Engineer: The target is the protein with UniProt accession A8XHQ1: MVQIWQMEPYPCGDPRLPHHLFPPKKITPDELSKRTGTLYWKLDTLDQVALAKRLTTLKLEHNFKKEDIFTLDAETTANFDDKIEELFEESSVPFEQARMIIEGSAYYDVEDKNGQWVRIFCEYGDLILIPSNTCFRFTTTPKNFVKMRRFYKEEEGN

The starting minibinder is: SKTYRIEIRIEFDSPLEALEKAELFLIKLAEIAREHGLTIRVEIRETEDGKIEIRFEIEGVSEEVAREIAEFIREYFPDAEVEIRKE

A model of the two together, with the target as the first chain:
């Protein structure tokens, strides 16, 4: 079950800490979608044919024509600290994009219509789709390791 | 530190065939490459004659790994154009 939570309003310190409320306020995928438009799926990675068909449908439906496999690893990534800091800067793009975690873990934060932030704890097999013009940011967990597939519509904008 | 880039170009007559085969390849590559710090980029475009071209770029690999990936590619995509370059 994916863990999604309401972030504390003024998070300080290390972005890779959970930064949830006290007590934590969990968010369902349905609430995530209603507040931010962000969609979530847990994909079955054991059936590679079914997975391939699922991702093919996603790419056709959303016209994703570019992707990469992206790795952040504190042990191997050059300038890891600078990279993680840059990726946590708020970003917004005029197109939708998707992310699928294939190893490790990460946080994706998305801002809702009221300016409140929701944090998605993404792990193996999790796929999210962030709509156009949604403010988001990214970091790892304290394990400092994630490998993911990133999906894009066009080279413009990224 | 010697690293290499592999460029792969494959043409398909059908968008569905192209995407499904590319997805299966990427799923398998990601599992095989767990121990490697691979950077992979994929681009899909329509060629002038209306076919679908898929380009894979794989970076950050040793020469040995590059040759192993190239062998894997040719087994999966016999008609692929494969180019290996030192970075």
């Amino acid at each position: 079950m994916v863990q999604i939570w309401q972030m504390e309003p003024y998070p300080c310190g290390d972005p890779r800490l959970p930064h949830h409320l006290f007590p934590p306020k969990k968010i369902t995928p349905d609430e995530l979608s209603k507040r931010t438009g962000t969609l979530y799926w847990k994909l079955d990675t054991l059936d590679q044919v079914a997975l391939a068909k699922r991702l093919t449908t996603l790419k056709l439906e959303h016209n994703f024509k570019k992707e990469d496999i992206f790795t952040l690893d504190a042990e191997t990534t050059a300038n890891f600290d600078d990279k993680i800091e840059e990726l946590f800067e708020e970003s917004s793009v005029p197109f939708e994009q998707a992310r699928m975690i294939i190893e490790g873990s990460a946080y994706y934060d998305v801002e809702d219509k009221n300016g409140q932030w929701v944090r998605i704890f993404c792990e193996y097999g999790d796929l999210i789709l962030i709509p156009s013009n949604t403010c988001f940011r990214f970091t790892t967990t304290p394990k400092n390791f994630v490998k993911m597939r990133r999906f894009y519509k066009e080279e413009e904008g990224n | 530190s010697k690293t290499y880039r592999i460029e792969i170009r494959i043409e398909f007559d059908s968008p569905l065939e192209a995407l499904e085969k590319a997805e299966l390849f990427l799923i398998k590559l990601a599992e095989i490459a767990r121990e490697h710090g691979l950077t992979i980029r994929v681009e899909i475009r329509e060629t002038e004659d209306g076919k679908i071209e898929i380009r894979f770029e794989i970076e950050g690999v040793s020469e040995e790994v590059a040759r192993e990936i190239a062998e894997f590619i040719r087994e999966y995509f016999p008609d692929a154009e494969v180019e290996i370059r030192k970075e």

Analyst: All structures and binding outcomes here are computed, not measured.

Engineer: The first mutant has I27->F and F72->L. Binder I27, in the first helix, rests against target Q48, L51 and A52; F72, in the second, has no stable target contact. How does binding change?

Analyst: Predicted binding stays about the same, so the start remains the reference. F27 retains only target Q48, suggesting a ring adds little here. Binder E43 gains a salt bridge to target K66, while binder K28 and A33 lose hydrogen bonds.

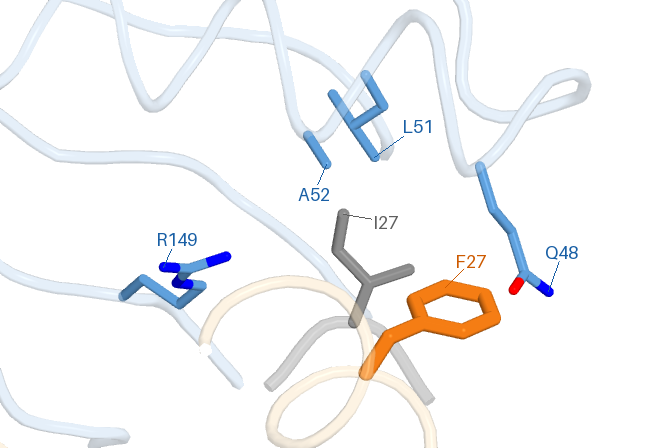
I27->F near target Q48, L51, A52 and R149, with the old side chain gray, the new one orange and target residues blue. Throughout, dashed lines are the polar contacts of just the one model drawn; the description keeps to bonds found in a majority of the models.

Engineer: Estimate the effect of K21->A and A22->L, in the first helix, with F72->L. None of the old residues steadily touches the target.

Analyst: They likely impair binding severely, and the reference stays. No reliable bound arrangement emerges, so contacts cannot explain it. Perhaps the larger leucine at 22 disturbs helix packing, but that edit isn't isolated.

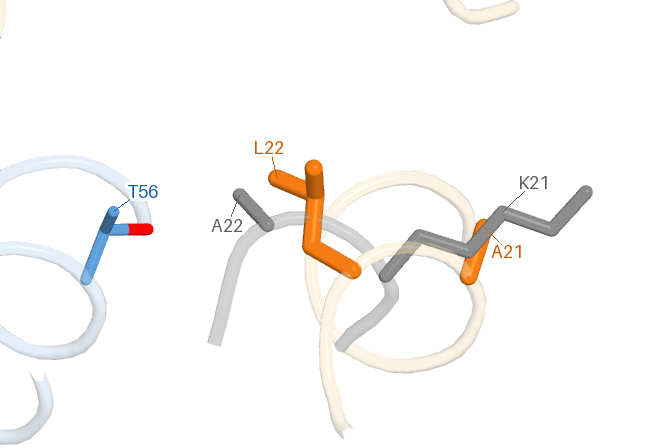
A22->L and K21->A near target T56, with the old binder laid onto the new pose.

Engineer: Binder L16, in the first helix, grazes target T56 and L60. True or false: L16->I with F72->L would boost affinity.

Analyst: True, predicted affinity goes up, and both edits enter the reference. I16 grazes the same residues, and binder E20 now leans on target K53. A subtle shift in helix packing could be responsible, through either edit.

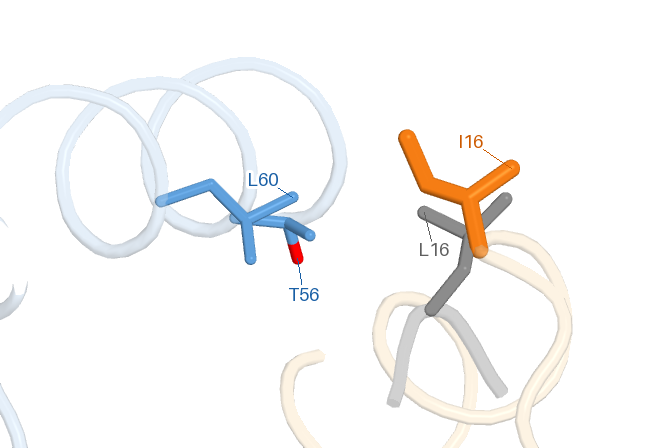
L16->I beside target T56 and L60.

Engineer: Identify the impact of E23->W with R45->Y. Binder E23, in the first helix, lies against target A52 and L55 and forms salt bridges with K59 and R149, near the like-charged E67. Binder R45, in the second strand, has no regular target partner.

Analyst: Modelled binding strength decreases sharply, and neither edit is kept. The binder's placement becomes uncertain. Bulky, neutral tryptophan cannot replace those salt bridges, a plausible cause, though R45->Y may contribute.

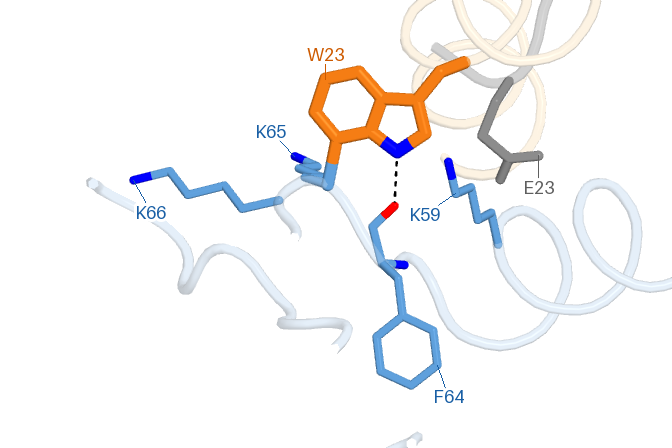
E23->W near target K59, F64, K65 and K66, with the old binder laid onto the new pose.

Engineer: Is binding gained or reduced with I16->L and A33->M? Binder I16 brushes target T56 and L60, and the backbone of loop residue A33 hydrogen-bonds to target K147.

Analyst: Greatly reduced in the prediction, so the reference holds. There is no trustworthy complex to inspect. The starting design docks with L16, so I suspect the long methionine crowds the loop.

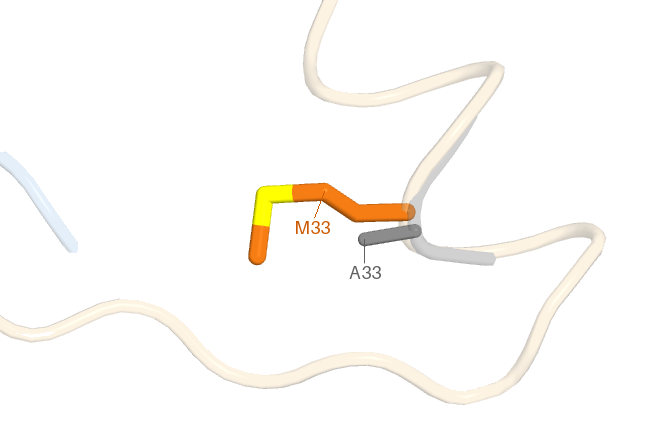
A33->M, with the old binder laid onto the new pose.

Engineer: Now I16->L comes with K28->E. Binder K28, in the first helix, hydrogen-bonds to target Q48. Briefly, what happens to binding?

Analyst: The pair slightly boosts predicted binding and is carried forward. L16 still brushes target T56 and L60. E28 only skims target Q48, and binder E31 loses its hydrogen bond there. However, binder A33 meets target I69, and binder R34 gains a backbone hydrogen bond to target K147, which may compensate.

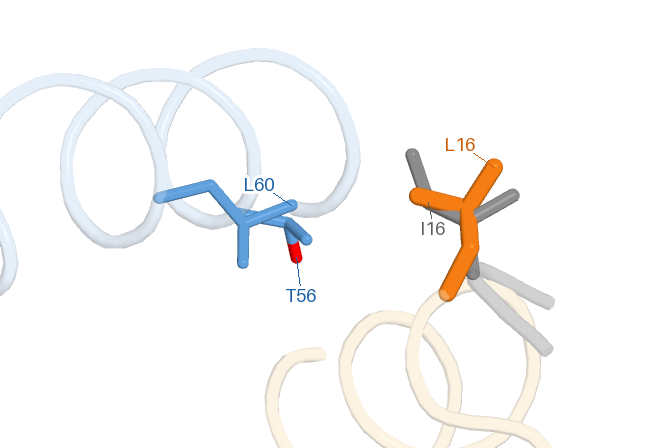
I16->L beside target T56 and L60.

Engineer: Would R9->V with E28->K improve, impair or maintain binding? Binder R9, in the first strand, has no lasting target contact, while E28 skims target Q48.

Analyst: They likely improve it slightly, making this the reference. Binder K28 and E31 hydrogen-bond to target Q48 again, and the recent loop contacts go. Valine suits strands and may steady the fold; since E28->K undoes part of the previous gain, lysine isn't clearly the better choice.

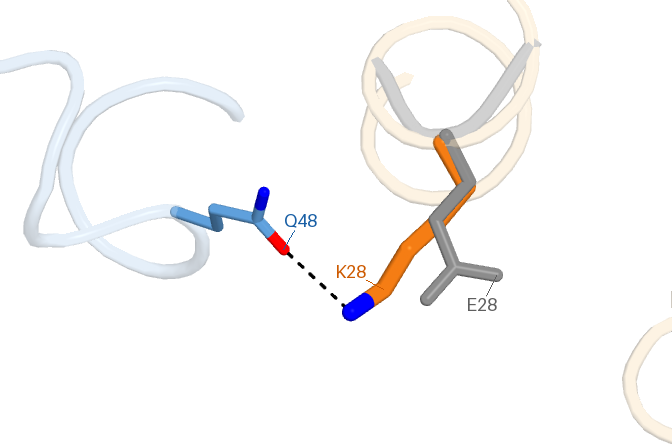
E28->K beside target Q48.

Engineer: Binder L24, in the first helix, sits against target Q48 and A52, while V9 has no target partner. True or false: V9->R with L24->I would raise affinity.

Analyst: False; computed affinity falls steeply, and both are dropped. I24 keeps target A52 but loses Q48. Binder I44 stops packing against target K65, though binder L19 gains target T56. Isoleucine branches near the backbone and may fit this helix poorly, but the effect of V9->R isn't separated.

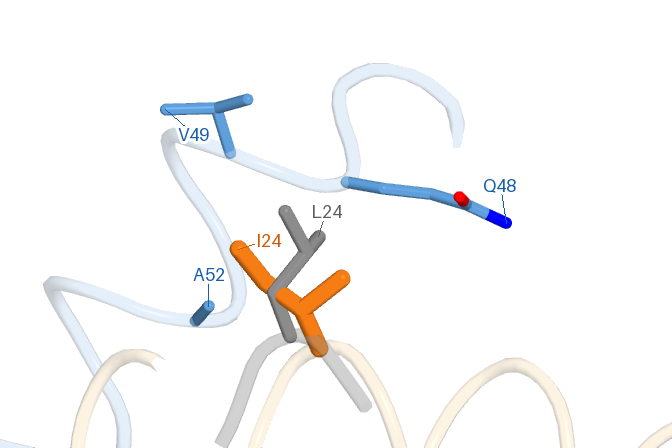
L24->I near target Q48, V49 and A52.

Engineer: What is the impact of V9->R with T39->V, in the second strand? Neither old residue consistently contacts the target.

Analyst: Expected binding strength is essentially unaffected, and the reference stays. Neither new residue engages the target. Polar contacts appear, including a salt bridge from binder R34 to target E103, while packing against target L60 and E67 is lost. These may cancel out.

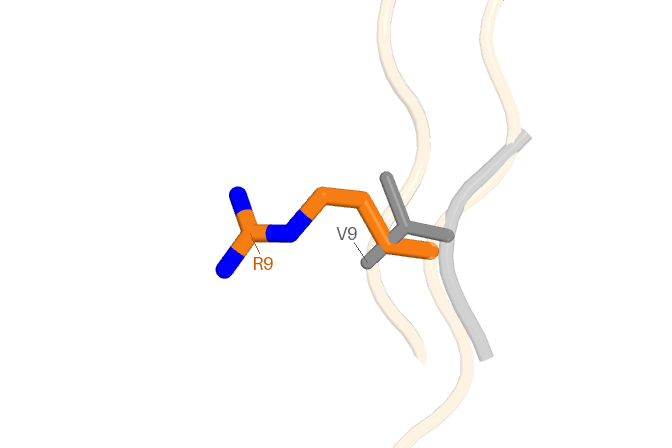
V9->R in the binder.

Engineer: Is binding gained or reduced by V9->R with E87->D? E87 ends the binder and, like V9, makes no steady target contact.

Analyst: Predicted binding is much reduced, so neither is adopted. Both positions stay off the target. Binder L24 and K28 lose target Q48, and binder E20 loses target T56, although binder L19 and R34 gain contacts. The helix may shift, but the contacts don't say why.

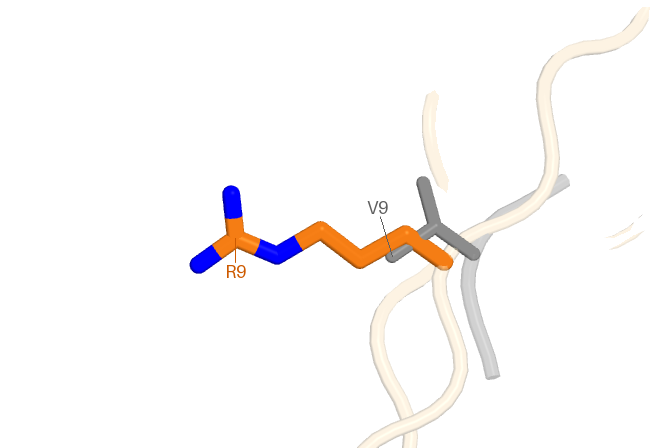
V9->R, with no target residue close enough to draw.

Engineer: Explain how V9->R with L72->R changes binding. Binder L72, in the second helix, also lacks a stable target partner.

Analyst: It badly erodes modelled binding, and the reference stands. The contacts are unchanged and offer no explanation. If L72 packs inside the binder, a charge there could destabilize the fold.

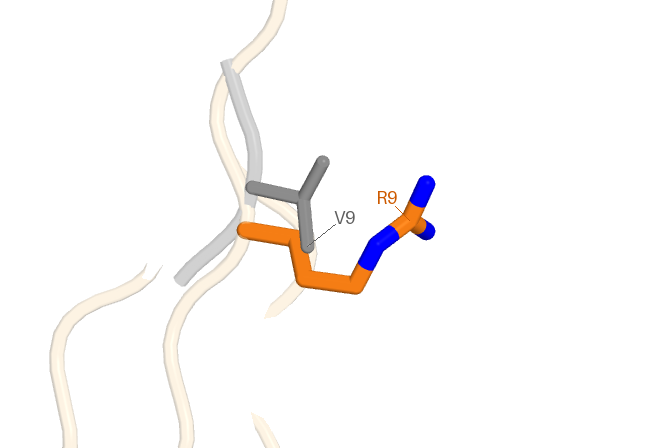
The binder site of V9->R.

Engineer: Estimate the effect of V9->R with L38->V. Binder L38 lies in the loop before the second strand, and neither old residue holds on to the target.

Analyst: They likely improve binding, and this mutant becomes the reference. Neither new residue makes steady contact, but binder H36 now rests on target T76. The smaller valine may let the loop settle differently. Other mutants with V9->R bring no gain, which points toward L38->V without isolating it.

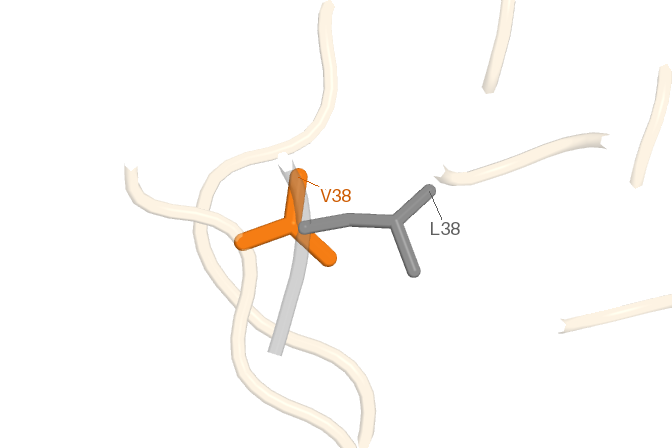
L38->V in the binder.

Engineer: Binder L26, in the first helix, lies against target R149, while V38 has no target partner. True or false: L26->F with V38->L would boost affinity.

Analyst: False; predicted affinity drops a long way, and the reference is retained. F26 reaches target E67 and I69 as well as R149, yet binder H36 loses target T76. Either the ring's bulk or the restored leucine could be responsible.

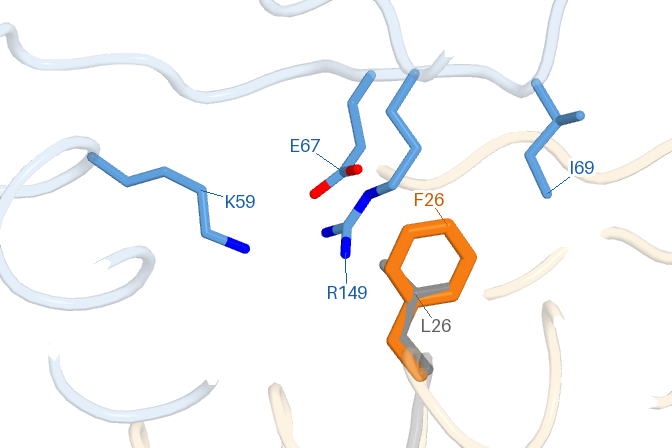
L26->F near target K59, E67, I69 and R149.

Engineer: Identify the impact of L26->Y alone, replacing that same leucine against target R149.

Analyst: Computed binding strength is about the same, so L26 stays. Y26 touches target E67, I69 and R149 and hydrogen-bonds to E67, while binder R34 gains a backbone bond to target K147. The cost of burying polar groups may offset these additions. A ring evidently can fit, casting more suspicion on V38->L in the previous mutant.

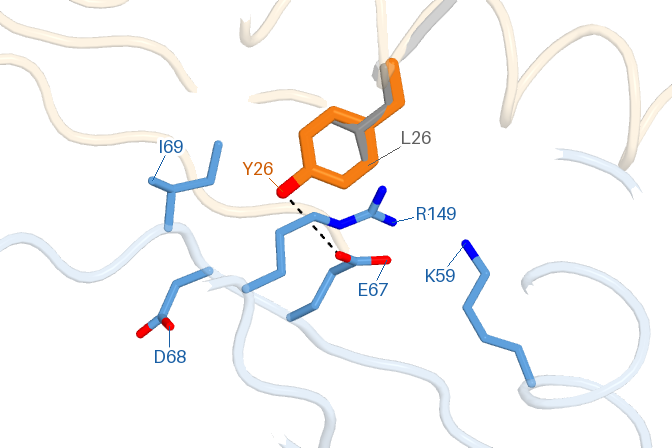
L26->Y near target K59, E67, D68, I69 and R149.

Engineer: Is binding gained or reduced with E7->V, in the first strand, and V38->L? Neither old residue steadily touches the target.

Analyst: Heavily reduced, by prediction, and neither is kept. The new residues make no steady contact either, and binder H36 again loses target T76. That recurrence suggests V38 positions the loop, though E7->V may also hurt.

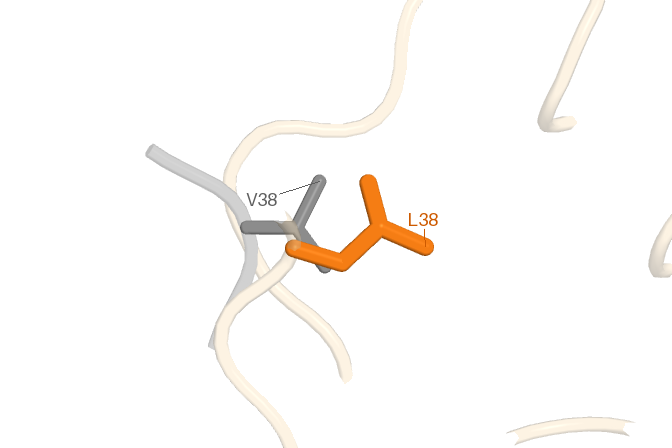
V38->L in the binder.

Engineer: Which design is best overall?

Analyst: The one carrying just L38->V and F72->L relative to the start, with far better predicted binding: SKTYRIEIRIEFDSPLEALEKAELFLIKLAEIAREHGVTIRVEIRETEDGKIEIRFEIEGVSEEVAREIAELIREYFPDAEVEIRKE

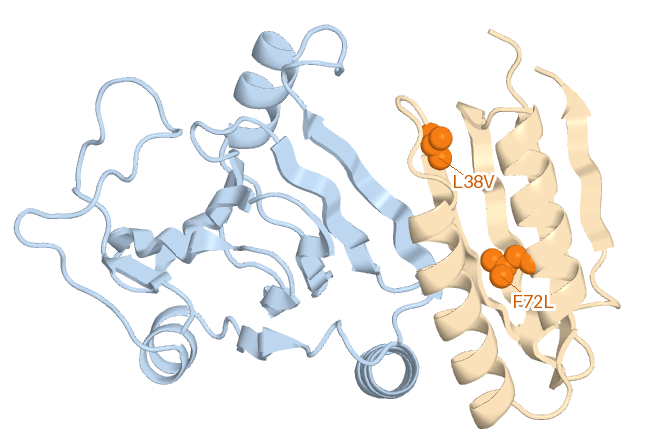
The final complex, with the target pale blue, the binder pale orange and side chains that differ from the start as orange spheres.

Engineer: What does this target want from a binder?

Analyst: The predictions favor a helix and a strand working together. On the helix, hydrophobic binder L19, L24, L26 and I27 cover target L60, Q48, R149, L51 and A52. Binder E20 lies against target K53 and T56, acidic binder E23 pairs with target K59 and R149, and polar binder K28 and E31 hydrogen-bond to target Q48, though those bonds appear dispensable. On the strand, binder I40, V42 and I44 pair backbones with target I69, E67 and K65, so strand-forming side chains should suit them.

Behind the interface, the predictions favor leucine at binder 72 and valine at 38, which accompanies the contact between binder H36 and target T76. Rings at 26 or 27 bring no predicted gain. Extra bulk at 22, 23 or 33, isoleucine at 24 and a charge at 72 look best avoided, as do E7->V and E87->D, although each warning comes from a mutant with more than one edit.